Side chain replacements in a nanobody designed against ribokinase

The target was ribokinase from Micromonospora, possibly a single domain of it.

Target sequence: MLGRHHDDPTVAARELRKLGPRAAVVTAGPRGAAYSDADDTVLVPAQQVNVINTSGAGDTFLGTLAARLAHQFPLFHAVADGVAAATNFVRSGKQQ

Starting nanobody, numbered sequentially along the chain: EVQLVESGGGLVQAGGSLRLSCVASGITSSKNITAWYRQPPGNERDWVATILRSRIAYADSVKGRFTVSRDNAKNTLYLQMNSLEPEDTATYYCWDHLYSIWGQGTLVTVSS

A model of the two together, with the target as the first chain:
């Protein structure tokens, strides 16, 4: 199917959370990432940048998210740092 | 185009209070995630607090003493610091996640 994403990432995160987990996170590429938890459902936007290489952006996001959660940062901060790190990764090509 | 400018730093006695401001020019909204960090002399930058819309989180070391608020009409983020301790001495920075930008910092010195 061609076109813009059919599913809103905030809707996807909310629907995933209904399956049981206390929180859900959905990546949305150049749009950033969405999360849903007990308090709210939010799209954390990404800065629009000139992309050099997207390979590894997902790993960069997840690695940053996991590190922040392990240091007990709140989810919305961890998602924001993950989005920022992935954005810098795709802009620089190799930076992390 | 987008800038963050911190102000309100200075010298204060332990137990005292101080309010920092971070004024944004350009595009900063209540939907952006904005944070306060601090860098003690000779040390790495430490996270202090983060705000997204009405949702705020604090580092354990400042909970109950520091309060973040935002005035969207003035594009200004505030950090109210109460019950200051010498360990709070640092240069305080605000940060906007969307543009990945820092302000120039404002120095806070807490004396015994």

All structures and binding effects described here were computed, and none were measured.

The first candidate was T50→F/R55→M/H97→K. In CDR2, T50 lay against the target's F76 and H77 and hydrogen bonded to H77, while R55 formed salt bridges with the target's D37, D39 and D40. H97 in CDR3 touched target V44 and A80. The result was a large predicted loss, with no reliable binding pose. Removing the charge facing an acidic loop and a hydrogen bonding hydroxyl could both have contributed.

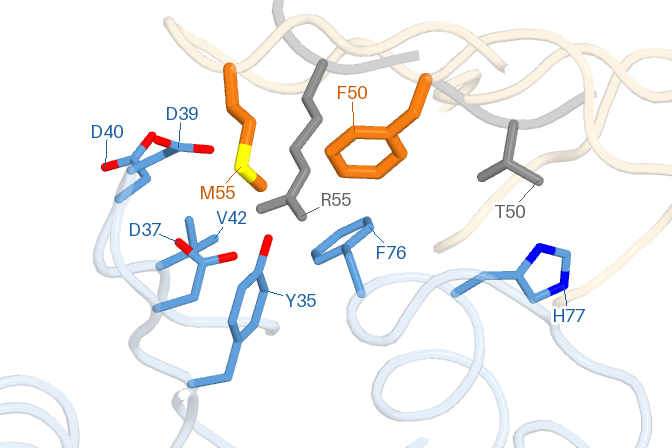
R55→M and T50→F near target D37, D39, D40, F76 and H77, with old side chains gray, new ones orange and target residues blue. These views use one predicted model apiece and draw its polar contacts as dashes; some don't hold up in repeat predictions, and the text doesn't count them.

Next came L52→T/I56→R/L98→Q. L52 in CDR2 rested on the target's Y35 and F76, I56 only grazed F76, and L98 in CDR3 covered target P45, A46 and Q47. This was predicted to be very harmful, and the model could not place the nanobody with confidence. Making the leucines polar probably weakened their hydrophobic packing.

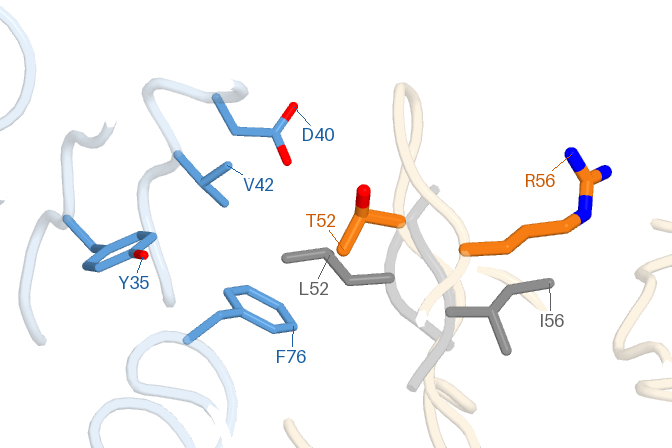
L52→T and I56→R beside target Y35, D40, V42 and F76.

I56→T/L98→E changed the same marginal contact with target F76 and the leucine over target P45 to Q47. It brought a large predicted loss and no dependable pose. A carboxylate is costly to bury where leucine sat, although the threonine may share responsibility.

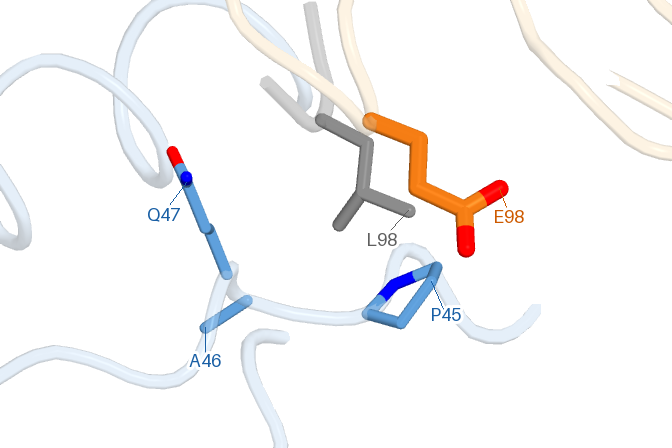
L98→E by target P45, A46 and Q47.

A57→Y/H97→W/L98→D involved the CDR2 alanine nestled against target P74 and F76, the histidine on target V44 and A80, and again L98. The predicted loss was severe, leaving the binding mode unresolved. The larger rings may not have fitted, and aspartate would be a poor substitute for a hydrophobic contact.

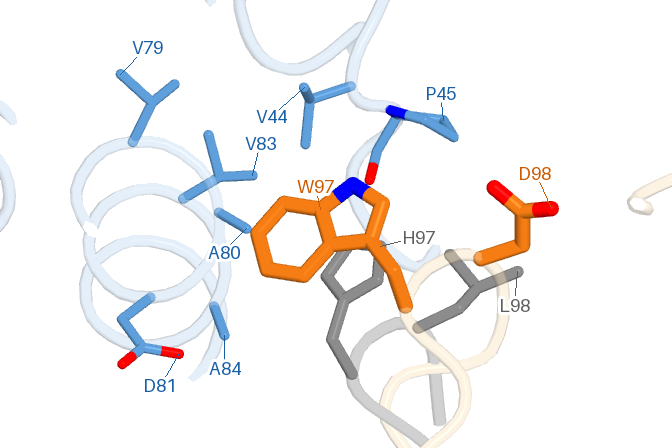
H97→W and L98→D among target V44, P45, A80, D81, V83 and A84.

R55→Q/I56→V altered the arginine paired with the target's aspartates and its neighbor at the edge of target F76. The pair was predicted to be strongly harmful, and no trustworthy complex emerged. Glutamine cannot form salt bridges, which seems a likelier cause than the modest trim to valine.

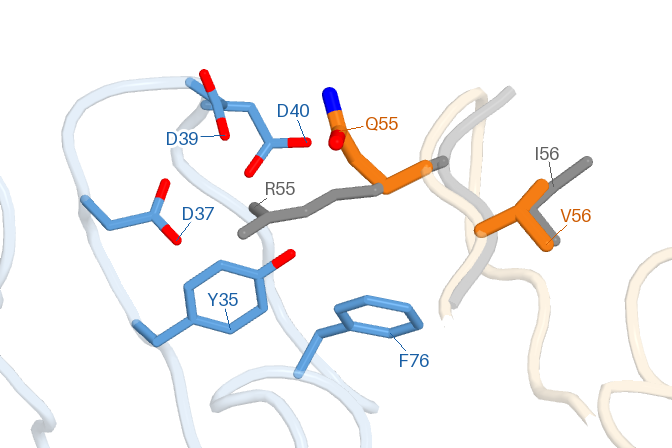
R55→Q and I56→V laid onto the parent's pose, near target D37, D39, D40 and F76.

S100→T acted alone on a CDR3 serine that brushed the target's A84 and N88. It was predicted to be harmless, with essentially no change, and the parent sequence stayed. Threonine sat against A84 and hydrogen bonded to target R91, so extra contacts did not automatically mean a better design.

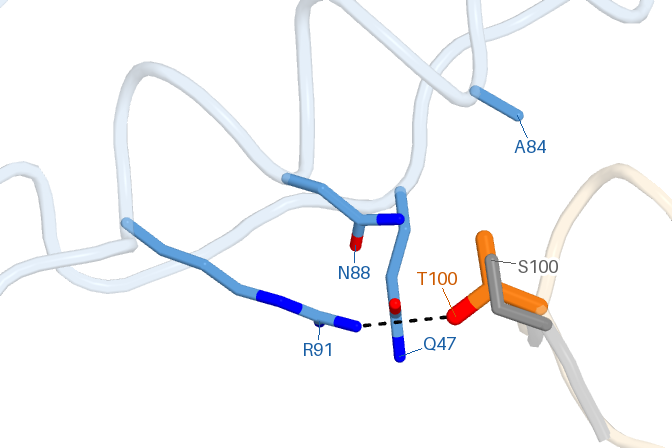
S100→T with target Q47, A84, N88 and R91.

T50→N/R53→K/W95→Q replaced the threonine bonded to target H77, a CDR2 arginine skimming target V42, and a CDR3 tryptophan in faint contact with target D81 and A84. A large predicted loss followed, without a credible pose. Asparagine may not have reproduced threonine's fit, and the tryptophan may have mattered more than its light contacts suggested.

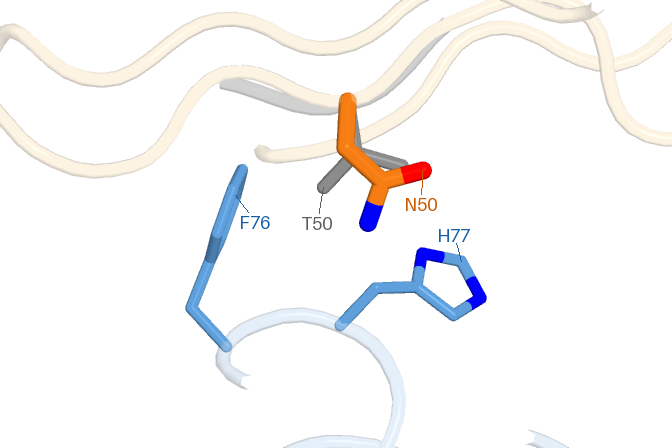
T50→N laid onto the parent's pose beside target F76 and H77.

In K31→E/S54→R/S100→N, neither K31 in CDR1 nor S54 in CDR2 had a consistent target contact, and S100 lightly met target A84 and N88. This candidate was a predicted gain and became the parent sequence. N100 settled against A84, while E31 and R54 still had no lasting partner. Elsewhere, the nanobody's Y37, R53 and W95 gained contact with target F73, V42 and H77 respectively, and H97 left V44. A small shift in seating may have helped, but no one replacement can be credited.

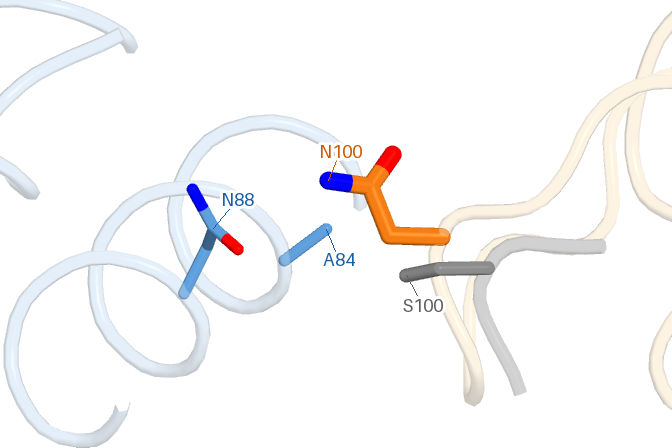
S100→N next to target A84 and N88.

T28→I/R55→K/L98→G changed a CDR1 threonine with no regular target contact, the leucine on target A46 and Q47, and R55, which now hydrogen bonded to target Y35 alongside its salt bridges. It was predicted to be highly harmful, and no convincing pose was found. Lysine kept the charge with fewer hydrogen bonding options, while glycine removed a packing side chain and may have loosened CDR3.

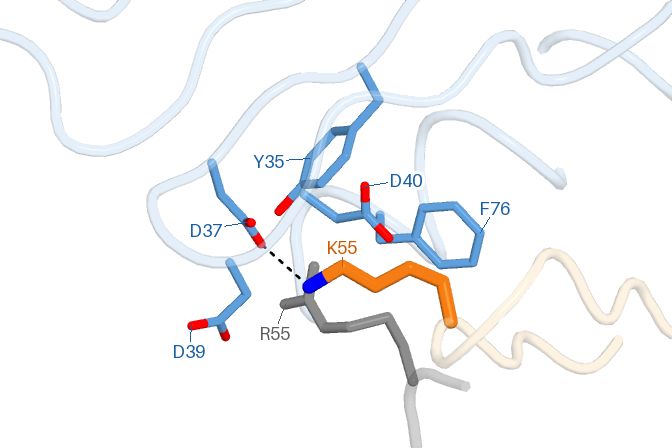
R55→K facing target Y35, D37, D39, D40 and F76.

L52→Y/R53→M/A57→Y lay entirely in CDR2, where L52 touched target F76, R53 touched V42, and A57 touched P74 and F76. The outcome was a heavy predicted loss, with the nanobody's placement uncertain. Crowding around F76 by the tyrosines is a plausible explanation.

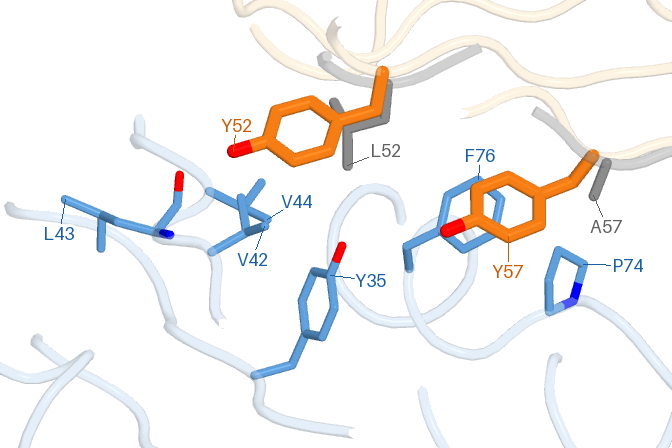
A57→Y and L52→Y laid onto the parent's pose, near target Y35, V42, P74 and F76.

N100→W replaced only the asparagine resting on target A84. It was predicted to be harmful. Tryptophan spread over target A84, A85 and N88, and the nanobody's I33 and H97 gained contacts, but its Y37 and W95 lost target H77, and Y37 also lost F73. The bulky ring may have tilted the nanobody away from that end of the site.

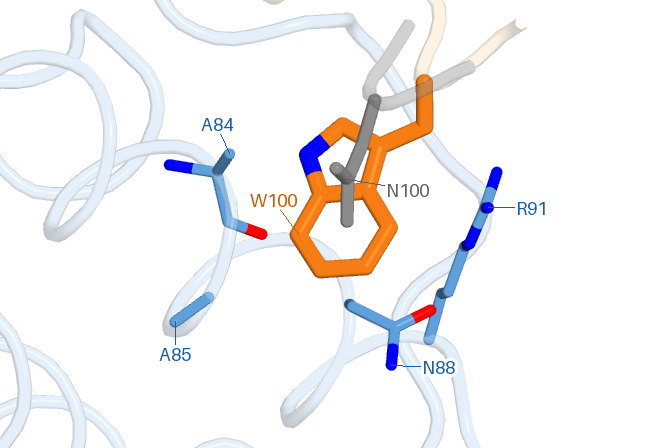
N100→W against target A84, A85, N88 and R91.

I56→A shortened the CDR2 residue that just reached target F76. This was a large predicted gain, and the candidate became the parent sequence. Alanine also only grazed F76, but I33 in CDR1 now lay against target V44, F76 and A80. Meanwhile, the nanobody's Y37, R53 and R55 gave up packing with target F73, V42 and D40 respectively. The local contacts do not explain the gain. Perhaps an unbranched side chain let CDR2 settle differently, since the earlier threonine and valine, both tried in combinations, retained isoleucine's branching.

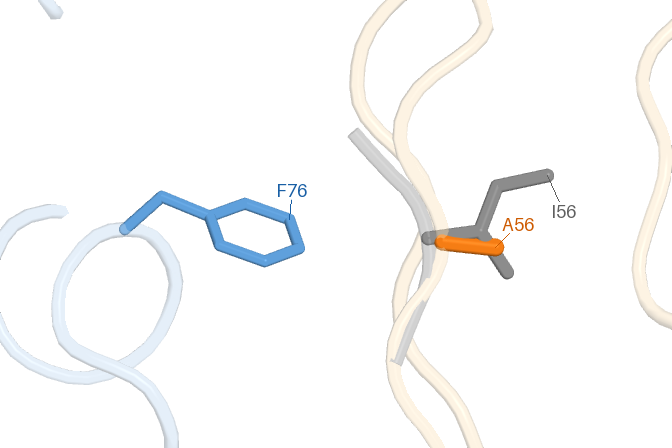
I56→A beside target F76.

S30→D changed a CDR1 serine with no persistent target contact. The prediction was neutral, so the parent sequence was kept. Aspartate found no partner either, as would be expected for a position outside the interface.

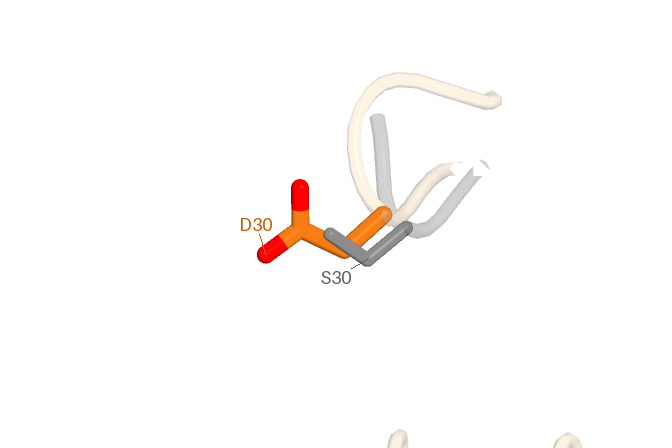
S30→D, with no target residue close enough to be drawn.

I33→L/T34→L paired the CDR1 isoleucine on target V44, F76 and A80 with a neighbor that made no stable target contact. The candidate was predicted to be helpful and took over as the parent sequence. L33 traded V44 for H77 while keeping F76 and A80, and L34 stayed off the target. The nanobody's R53 regained target V42 and H97 reached V83, though contacts were lost from L52 to V42, R55 to Y35 and W95 to A80. Leucine 33 may have suited the helix surface better, or L34 may have helped from within the nanobody.

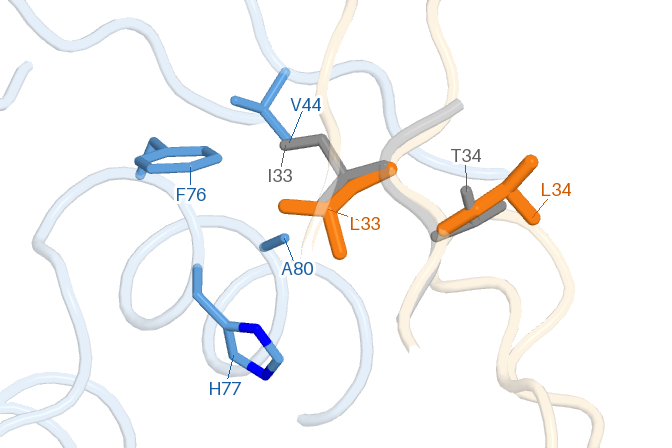
I33→L and T34→L near target V44, F76, H77 and A80.

R55→K/L98→I made conservative changes to the arginine at the target's acidic loop and the leucine across target P45, A46 and Q47. The result was a predicted loss. Lysine preserved the salt bridges to D37, D39 and D40, whereas isoleucine kept only Q47. That points toward side chain shape at 98, without clearing the lysine.

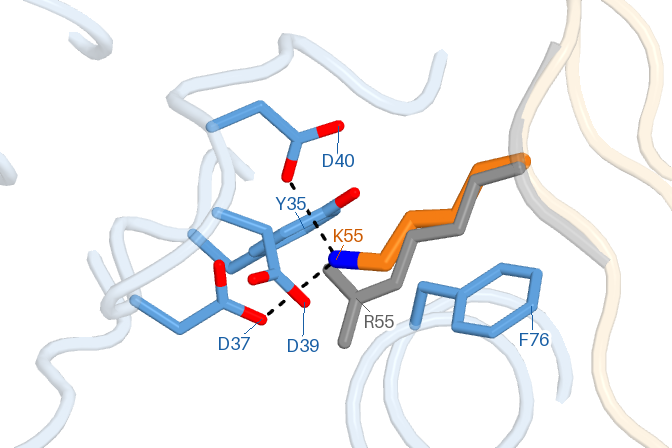
R55→K with target Y35, D37, D39, D40 and F76.

W95→S/Y99→F changed CDR3 residues that lay against target H77 and D81, and against target Q47, respectively. It was predicted to be very harmful. F99 retained Q47, but S95 no longer held any target contact. The nanobody's L33 and Y37 lost H77 too, and H97 left V44, although W47 reached H77 and H97 hydrogen bonded to target D81. The gap left by tryptophan was the likelier problem.

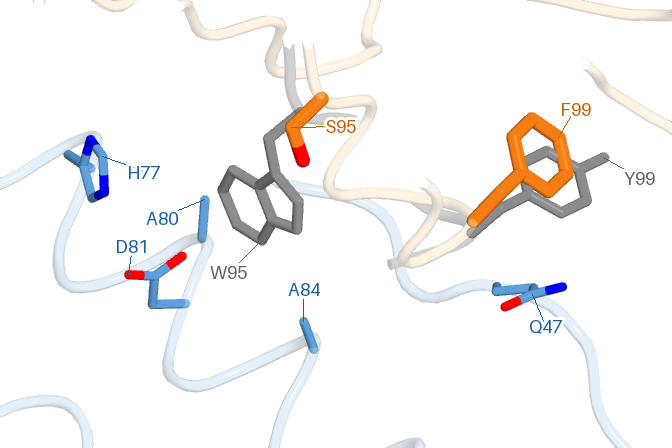
W95→S and Y99→F near target Q47, H77, A80, D81 and A84.

R55→W/N100→I replaced the salt bridging arginine and the asparagine on target A84. This came out as a predicted loss. W55 spread over target Y35, D37, D40, T41, V42 and F76 and hydrogen bonded to D37, while I100 touched target A84, T87 and N88. R53 picked up a salt bridge to target D40, but W95 lost H77 and Y99 lost Q47. Broader packing apparently did not make up for R55's charge pairing or the disturbed CDR3.

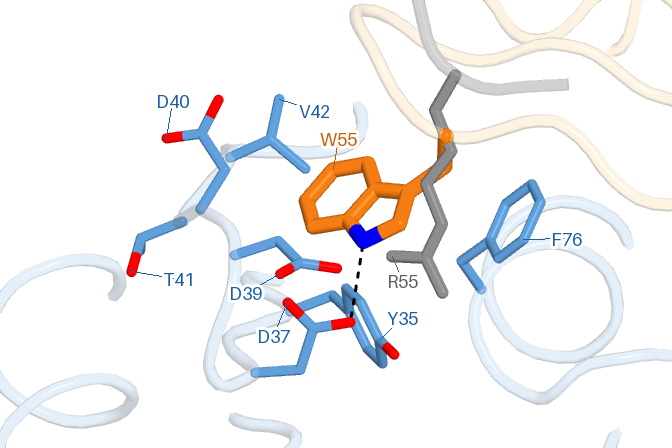
R55→W among target Y35, D37, D39, D40, T41, V42 and F76.

The best design overall carried K31→E/I33→L/T34→L/S54→R/I56→A/S100→N, a large predicted gain over the start with a confidently modelled interface.

Final sequence: EVQLVESGGGLVQAGGSLRLSCVASGITSSENLLAWYRQPPGNERDWVATILRRRAAYADSVKGRFTVSRDNAKNTLYLQMNSLEPEDTATYYCWDHLYNIWGQGTLVTVSS

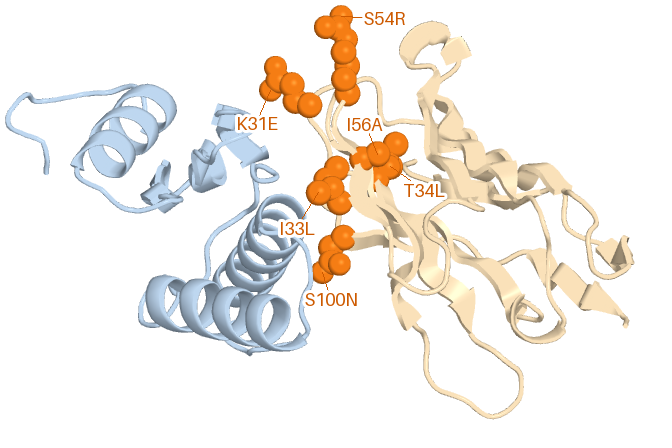
The final complex, with the target pale blue, the nanobody pale orange and side chains that differ from the start as orange spheres.

The predictions favor a binder that covers the target's F76, H77 and A80 with closely fitting side chains. Here that meant leucines at 33 and 52, threonine at 50 hydrogen bonding to H77, a small alanine at 57 and tryptophan at 95. The framework helped, with Y37 bonding to target H77 and W47 covering target F73 and P74. On one flank, the target's D37, D39 and D40 favored a positive charge, supplied by R55. On the other, target V44 to Q47 was served by H97, a hydrophobic L98 and an aromatic Y99. Most of these preferences were inferred from combined replacements.

The clearest isolated lessons were that alanine was favored over isoleucine at 56, and that position 100 did better with asparagine than tryptophan. The predictions argue against neutralizing 55, putting polar residues or glycine at 98, shrinking 95, or crowding target F76 with large rings, even though extra bulk can look attractive for the contacts it adds.